# A nanobody against a diatom ClpS domain

An arginine stands where a short loop enters a helix on the target, a ClpS core domain-containing adaptor protein from Coscinodiscophyceae. That loop and a neighbouring helix frame the site considered here. The binder is a nanobody, numbered sequentially along its chain, as is the target. All structures and binding changes come from a computational model, and none is measured.

Target sequence: MTLSAGPAVLDKPATKKEEKVDKEAKKESAGAKSKGWAVRLYNDPMNKREFVARCLTEVCGLNDGSAYQVMMAAHQFGRSVIGNYHLEMAELYRDQLTEHGLVVDMVPLDDE

Starting nanobody: QVQLQESGGGLVQAGGSLRLSCAASGHTSSIYDMGWFRQAPGKEREFVGAITLKYDYKSYADSVKDRFTISRDNAKNTVYLEMNNLKPEDTAVYYCAAAEEDYYSVDDEERYDYWGQGTQVTVSS

Predicted starting complex, target first:
């Protein structure tokens, strides 16, 4: 079950997954049952907000309000979760956001 | 070009509450953030809290985050600091500040371009 192209988010092409044992890919943002990865944004006082928000909307497809909340939470708490994705998409988003100059990482979701 | 006027300071007993107001006038359409800072005698000015004018995102210093609330009235260009469960260590001059730049940090006082004259808050034990 592969995500189809580019920066697509999981909610749309998700669809598939196999080999493994189960097909429970219906929720990924809540620390869900399928293995997934959280991509996280870190505070970086050198960036301006409009730039950071645009990176989040253009790379990860967040709507404007969500991008703003993620960005301000990273400032307030040092780090915030951009979203939960399966491995290939998380790696793509982490890499693309890093290339834009943002400080990000990815971690596996909880103890699934 | 932006003027800020604080009001609402005064003397209050420990455990009490007080609400500060900051009215902005002038060229207020250029403001991205409004913040509250305080300075106790002999100490450096420190961040208390801020609100972004886009989406009203609120941030607070750890020492006040369970006791203070920022809100605003867009129609009056006014920001409020509601202070509850006040302690003697909250005694300070409280300053309102406004920033015209959208820098990532809201708690760095060097980012704020306009400042009010301050209002004294005194919390007696």
């Amino acid at each position: 079950m592969t995500l189809s192209a580019g920066p697509a988010v999981l909610d749309k092409p998700a669809t598939k997954k196999e080999e493994k044992v189960d097909k429970e890919a219906k929720k990924e943002s809540a620390g869900a049952k399928s293995k997934g990865w959280a991509v996280r944004l870190y505070n970086d006082p050198m960036n301006k907000r409009e730039f950071v928000a645009r990176c989040l909307t253009e790379v990860c497809g967040l709507n404007d309000g969500s991008a703003y909340q993620v960005m301000m939470a990273a400032h307030q708490f040092g780090r915030s979760v951009i979203g939960n994705y399966h491995l290939e998409m998380a790696e793509l988003y982490r890499d693309q956001l890093t290339e834009h100059g943002l400080v990000v990482d990815m971690v596996p979701l909880d103890d699934e | 070009q932006v003027q800020l006027q604080e009001s609402g300071g005064g003397l209050v007993q420990a455990g009490g509450s007080l609400r500060l107001s900051c009215a902005a006038s002038g060229h207020t359409s250029s403001i991205y953030d409004m913040g509250w800072f305080r300075q106790a005698p002999g100490k450096e000015r420190e961040f208390v809290g801020a609100i972004t004018l886009k989406y009203d995102y609120k941030s607070y210093a750890d020492s006040v985050k369970d006791r203070f609330t920022i809100s605003r009235d867009n129609a009056k260009n006014t920001v409020y600091l509601e202070m509850n469960n006040l302690k003697p260590e909250d005694t300070a001059v409280y300053y309102c500040a406004a920033a015209e730049e959208d820098y990532y940090s809201v708690d760095d006082e060097e980012r704020y371009d306009y400042w009010g004259q301050g209002t004294q808050v005194t919390v007696s034990s």

Each trial edits the current lead, initially the starting nanobody, and is compared with it.

## CDR2 and the CDR3 tip

Trial 1 makes Ser59→Asn in CDR2. The model cannot place the starting nanobody reliably, so the serine has no known partners. Provided Asn59 is present, the binder's hold on the target is predicted to tighten. The asparagine only grazes target Met72, His75 and Gln76, too little to explain the gain. This variant becomes the current lead.

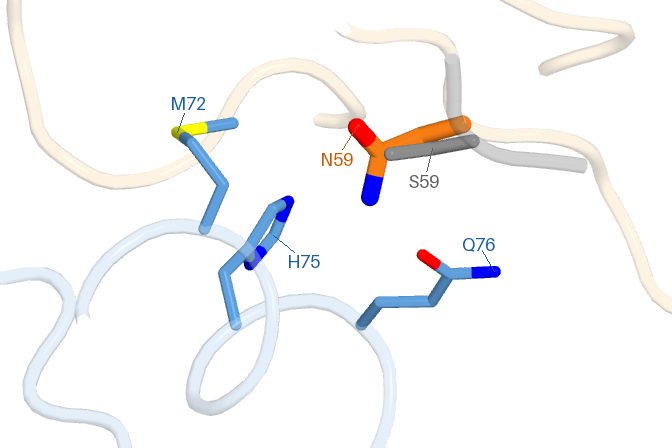
Ser59→Asn near target Met72, His75 and Gln76, with the old side chain gray, the new one orange and target residues blue. Each close-up shows one of several predicted models, with close polar atoms joined by dashes; some don't hold up in repeat predictions, and the text doesn't count them.

Trial 2 makes Tyr103→Phe/Tyr104→Asn in CDR3. Tyr103 rests on target Lys48, and its backbone hydrogen-bonds to Arg49. Tyr104 lies against target Asn43, Asp44, Pro45 and Met71 and hydrogen-bonds to the backbones of Asn47 and Met71. Following these edits, the binder is expected to bind about as tightly as the current lead, which stays. Phe103 adds target Met46, while Asn104 keeps the Asn47 bond but moves toward Arg49 and His75. Several CDR2 contacts disappear, so gains and losses may cancel.

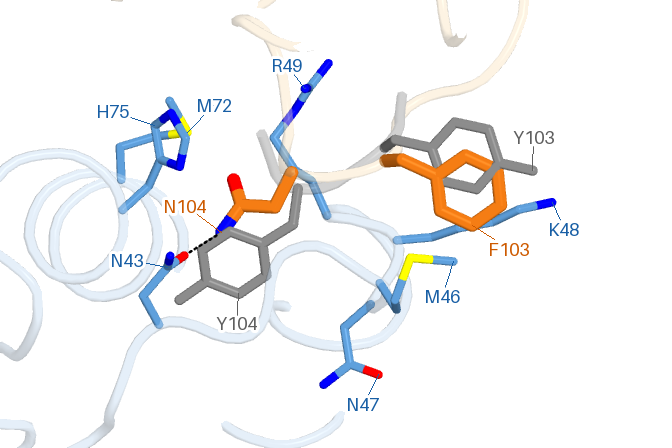
Tyr103→Phe/Tyr104→Asn with target Asn43, Met46, Asn47, Lys48, Arg49, Met72 and His75.

Trial 3 makes Tyr55→Val/Ser105→Phe. In CDR2, Tyr55 hydrogen-bonds to target Asp64 and lies along Gly65 and Tyr68. In CDR3, Ser105 brushes target Pro45 and His75. According to the model, the pair appears to compromise binding severely, and no reliable pose remains. Valine lacks tyrosine's reach and hydroxyl, and phenylalanine may crowd the serine's space, but the two effects cannot be separated.

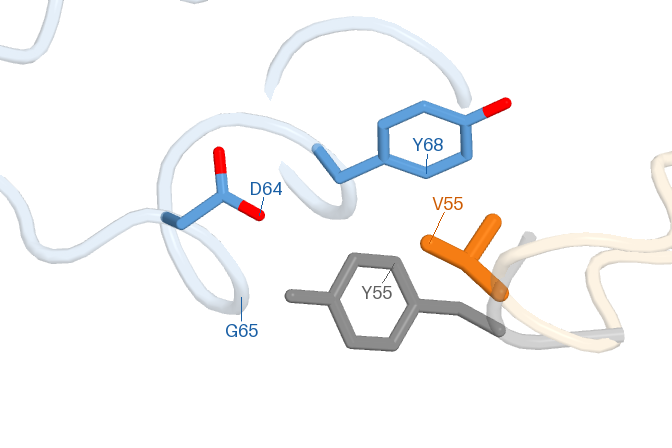
Tyr55→Val, laid onto the earlier pose, with target Asp64, Gly65 and Tyr68.

## Around target Arg49

Trial 4 makes Asp102→His in CDR3. Asp102 sits against target Arg49, holding it through backbone hydrogen bonds, and its side chain bonds to the backbone of Glu50 despite that residue's like charge. Predicted binding after this edit deteriorates sharply. The variant cannot be placed with confidence. A compact carboxylate probably suits the exposed backbone amides at the start of this helix better than an imidazole ring does.

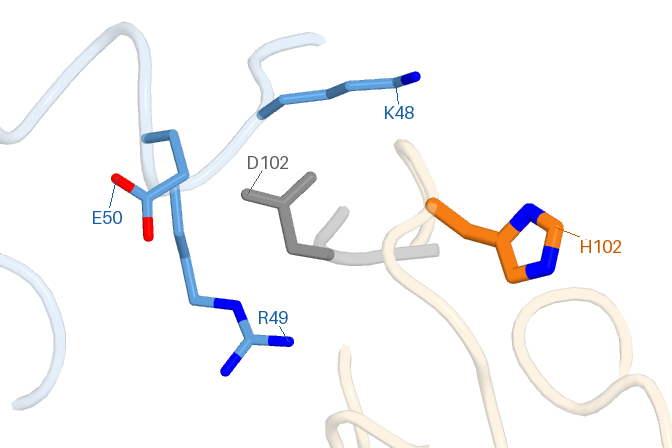
Asp102→His, laid onto the earlier pose, with target Lys48, Arg49 and Glu50.

Trial 5 logs Asp33→Ala in CDR1, where the aspartate forms a salt bridge with target Arg49. Computed affinity is much worse, and again no dependable pose emerges. Alanine cannot pair with the arginine, which suggests that this salt bridge helps position the whole nanobody.

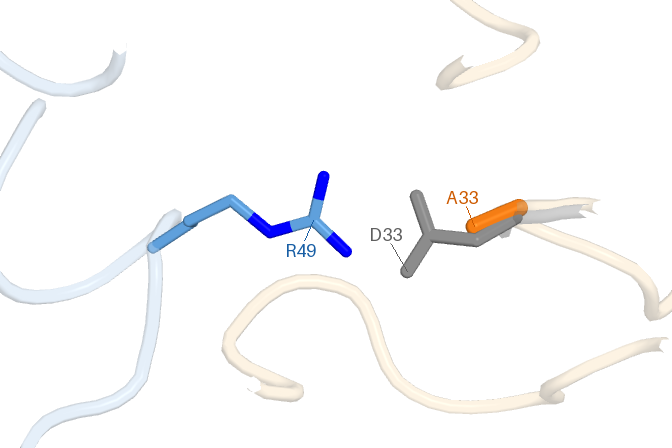
Asp33→Ala, laid onto the earlier pose, with target Arg49.

## The aromatic contacts and their neighbours

Trial 6 makes Tyr57→Phe/Tyr104→Phe. In CDR2, Tyr57 covers target Tyr68, Gln69 and Met72 and hydrogen-bonds to the Ala73 backbone. Tyr104 sits between the target's loop and Met71, bonding to the latter's backbone. With both edits present, the modelled hold tightens greatly, and this becomes the current lead.

Phe57 keeps its packing without the hydrogen bond. Phe104 retains its backbone bond to target Asn47 and now also reaches Leu41, Val52, Ala74 and His75. Shedding the hydroxyl may let the ring settle into this largely hydrophobic pocket, although neither edit is tested alone.

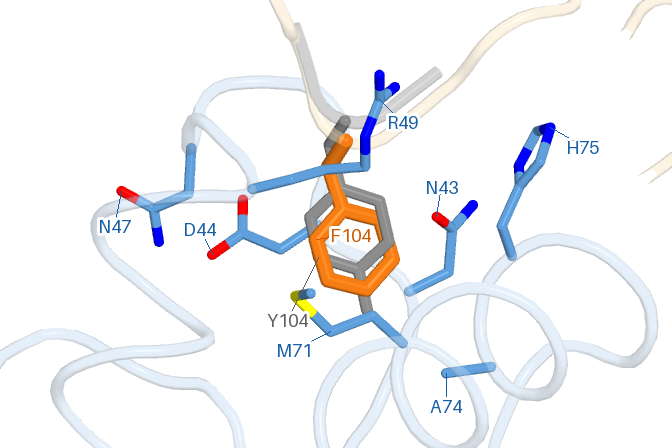
Tyr104→Phe with target Asn43, Asp44, Asn47, Arg49, Met71, Ala74 and His75.

Trial 7 makes Tyr55→Glu/Phe104→Leu. Tyr55 links target Asp64 and Tyr68, and Phe104 fills the pocket. Following these edits, the binder is predicted to bind far less tightly. Glu55 pairs with target Arg49 instead of Asp64, and binder Lys54 loses its own salt bridge to Asp64. Leu104 still meets target Met71 and His75 but no longer reaches Leu41 or Val52. Either change could be responsible.

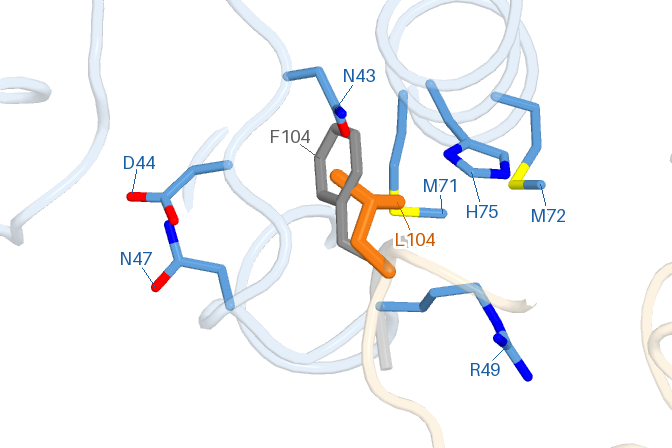
Phe104→Leu with target Asn43, Asp44, Asn47, Arg49, Met71, Met72 and His75.

Trial 8 makes Tyr55→Arg/Asn59→Glu. Tyr55 is bonded to target Asp64, and Asn59 skims Met72, His75 and Gln76. In the calculation, the pair appears to compromise binding. Arg55 forms salt bridges with target Glu50 and Asp64, and Glu59 hydrogen-bonds to His75, but binder Lys54 loses Asp64 and Tyr68. The arginine may simply displace its positive neighbour, though the glutamate could share the blame.

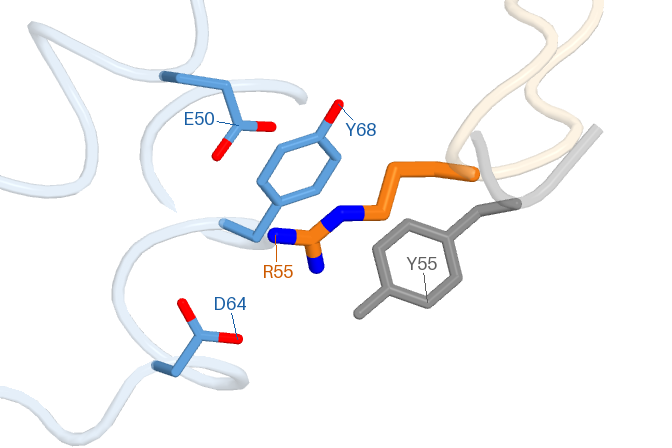
Tyr55→Arg with target Glu50, Asp64 and Tyr68, the old binder laid onto the new pose.

Trial 9 makes Tyr55→Glu alone, replacing the ring that lies on target Asp64, Gly65 and Tyr68. Modelled binding deteriorates greatly. Glu55 finds no lasting partner, and binder Lys54 loses its salt bridges to target Glu50 and Asp64. An acid probably fits poorly on this acidic patch. This edit alone could account for the loss in trial 7, leaving the cost of Leu104 unknown.

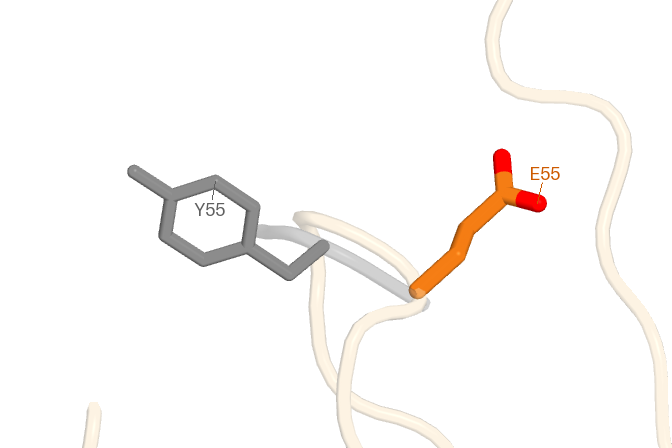
Tyr55→Glu, with the old binder laid onto the new pose and no target residue close enough to draw.

## CDR3 along the target's loop

Trial 10 logs Tyr103→Trp, at the ring resting on target Lys48. Predicted affinity improves, and the variant becomes the current lead. Trp103 keeps the backbone bond to target Arg49 and spreads across Met46, Asn47 and Lys48. The broader indole likely covers more of the loop, outweighing the contact that binder Phe104 gives up with target Pro45.

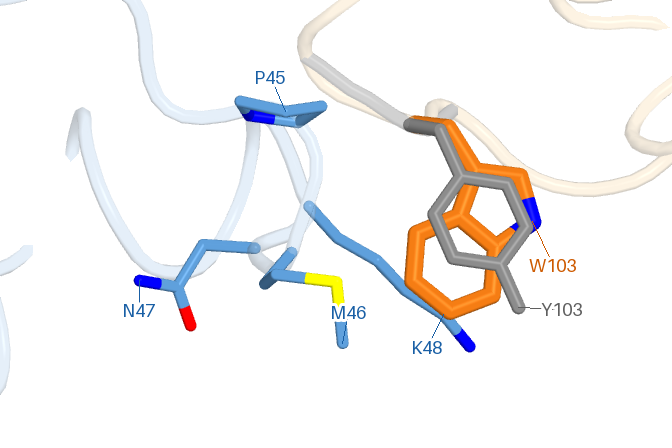
Tyr103→Trp with target Pro45, Met46, Asn47 and Lys48.

Trial 11 makes Ser105→Asp, where the serine now sits against target Pro45. With Asp105 present, the hold is expected to loosen. The aspartate only brushes Pro45 and His75, and binder Phe104 shifts away from target Leu41 and Asn43 toward Asn47, Lys48 and Arg49. A larger, charged neighbour may keep that ring from seating fully.

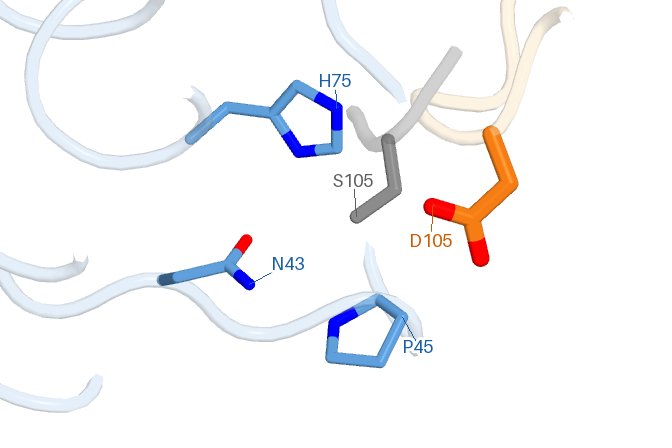
Ser105→Asp with target Asn43, Pro45 and His75.

Trial 12 makes Glu101→Asp. The glutamate lies against target Lys48 and forms a salt bridge with it. Following this edit, the binder is computed to bind about as tightly as the current lead, which keeps Glu101. Asp101 preserves both interactions, probably because the flexible lysine can meet an acid of either length.

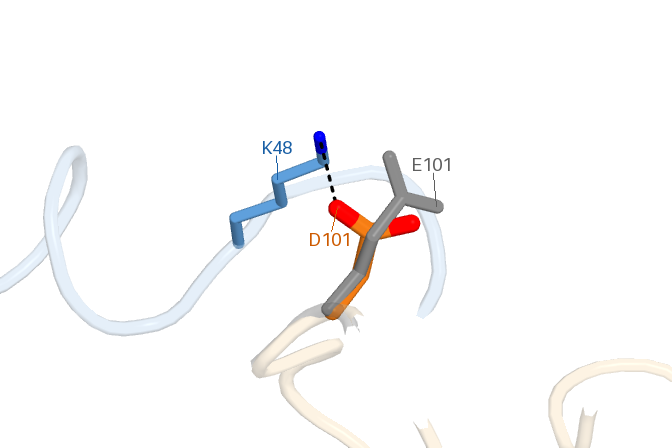
Glu101→Asp with target Lys48.

Trial 13 makes Arg111→His, at a CDR3 side chain that hydrogen-bonds to the backbone of target Pro45. According to the model, the edit appears to weaken binding. His111 makes no persistent contact, binder Trp103 loses target Met46, and Phe104 shifts. Histidine is probably too short to tether the target's loop as arginine does.

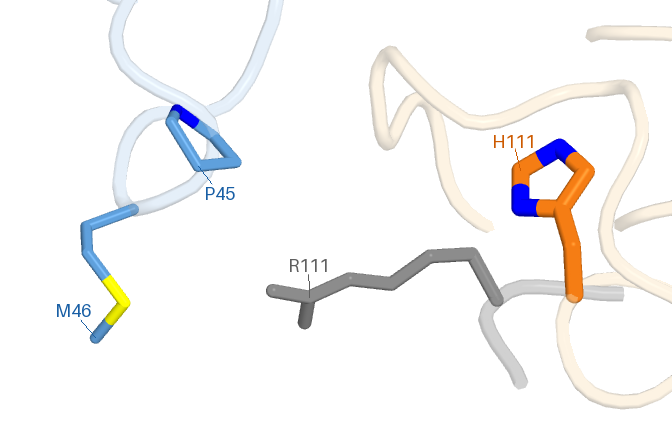
Arg111→His with target Pro45 and Met46.

## CDR2 along the target's helix

Trial 14 makes Asn59→Met, where the asparagine lightly touches target His75 and Gln76. Predicted binding remains comparable, so the current lead keeps Asn59. Methionine makes fuller contact with both residues, while binder Thr52 loses target Met72. Extra packing at this edge seems to bring little net benefit.

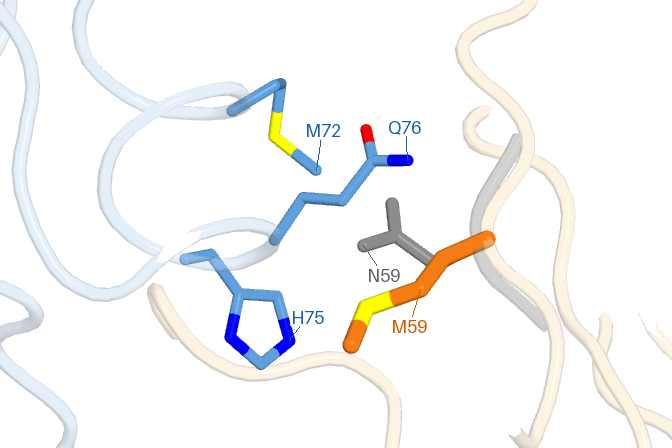
Asn59→Met with target Met72, His75 and Gln76.

Trial 15 logs Tyr55→Asn. The tyrosine bonds to target Asp64 and covers Gly65 and Tyr68. Computed affinity worsens greatly. Asn55 touches and hydrogen-bonds to Tyr68 but misses Asp64. Binder Lys54 also loses Asp64, and Phe57 loses Tyr68. Polarity alone seems insufficient, and the tyrosine's length and ring may keep CDR2 aligned on the helix.

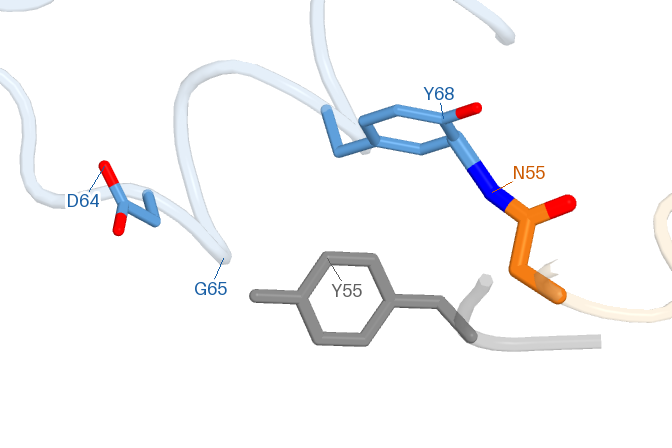
Tyr55→Asn with target Asp64, Gly65 and Tyr68.

Trial 16 makes Thr52→Ser in CDR2, removing a methyl group from a residue that touches target Met72. Provided Ser52 is present, the modelled hold loosens markedly. The serine merely grazes target Arg49, and binder Lys54 and Tyr55 both lose their bonds to Asp64. The Met72 contact also vanishes in trial 14 without a net penalty, so threonine's branch may matter more for shaping CDR2 than for that contact.

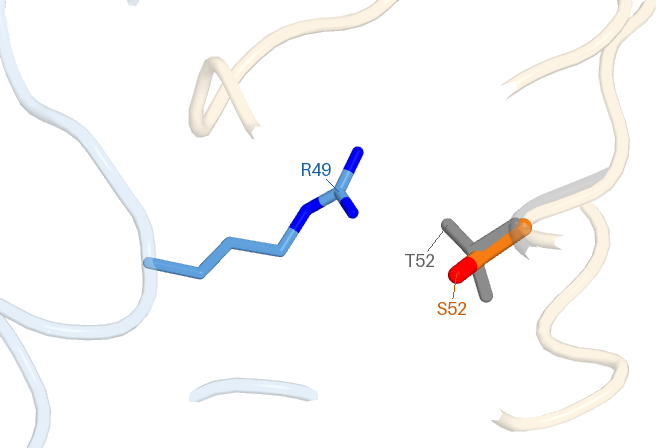
Thr52→Ser with target Arg49, the old binder laid onto the new pose.

Trial 17 makes Tyr55→Glu/Asn59→Ser. Tyr55 spans target Asp64, Gly65 and Tyr68, while Asn59 skims His75 and Gln76. Following these edits, the binder is predicted to bind far less tightly. Ser59 makes the same faint contacts as the asparagine. Glu55 turns to target Arg49, and binder Lys54 again loses Asp64 and Tyr68. Given trial 9, the glutamate is the likelier cause.

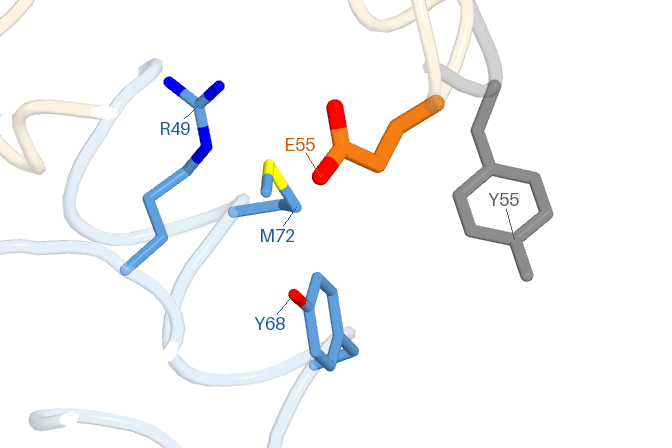
Tyr55→Glu with target Arg49, Tyr68 and Met72, the old binder laid onto the new pose.

## What the target wants from a binder

The best design is the lead from trial 10, carrying Tyr57→Phe/Ser59→Asn/Tyr103→Trp/Tyr104→Phe. It is predicted to bind far better than the start, with moderate confidence in the modelled interface.

Final nanobody: QVQLQESGGGLVQAGGSLRLSCAASGHTSSIYDMGWFRQAPGKEREFVGAITLKYDFKNYADSVKDRFTISRDNAKNTVYLEMNNLKPEDTAVYYCAAAEEDWFSVDDEERYDYWGQGTQVTVSS

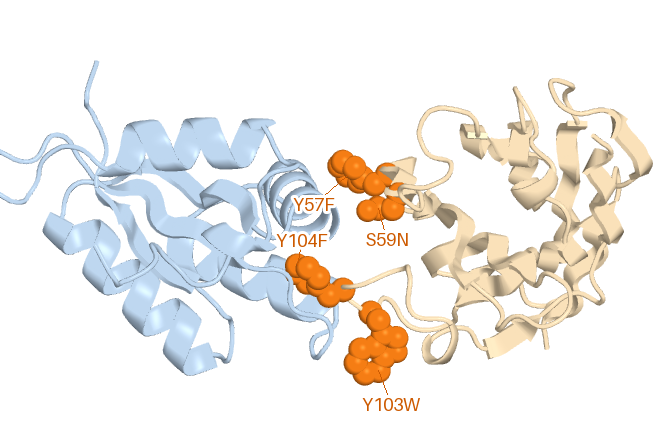
The final complex, with the target pale blue, the binder pale orange and the side chains that differ from the start as orange spheres.

Along the target's loop, the predictions favor aromatic cover backed by charge pairing. Binder Trp103 lies across target Met46 to Lys48, and Phe104 enters the pocket lined by Leu41, Val52, Met71 and Ala74, though its benefit is seen only together with Phe57. Target Arg49 and the start of its helix call for binder Asp33 and Asp102, while Lys48 accepts either acid at binder position 101. Binder Arg111 supplies the long reach to the target's Pro45 backbone.

Along the neighbouring helix, the predictions favor keeping binder Thr52, Lys54 and Tyr55 together, with the latter two engaging target Asp64 and Tyr68, and Phe57 lying over Tyr68, Gln69 and Met72. Binder position 59 takes asparagine or methionine about equally well.

The models argue against replacing binder Tyr55, since every variant that does so fares worse, even those with new salt bridges. They also disfavor trimming Thr52, removing the acid at 33 or 102, shortening Arg111, and swapping the small, neutral Ser105 for aspartate.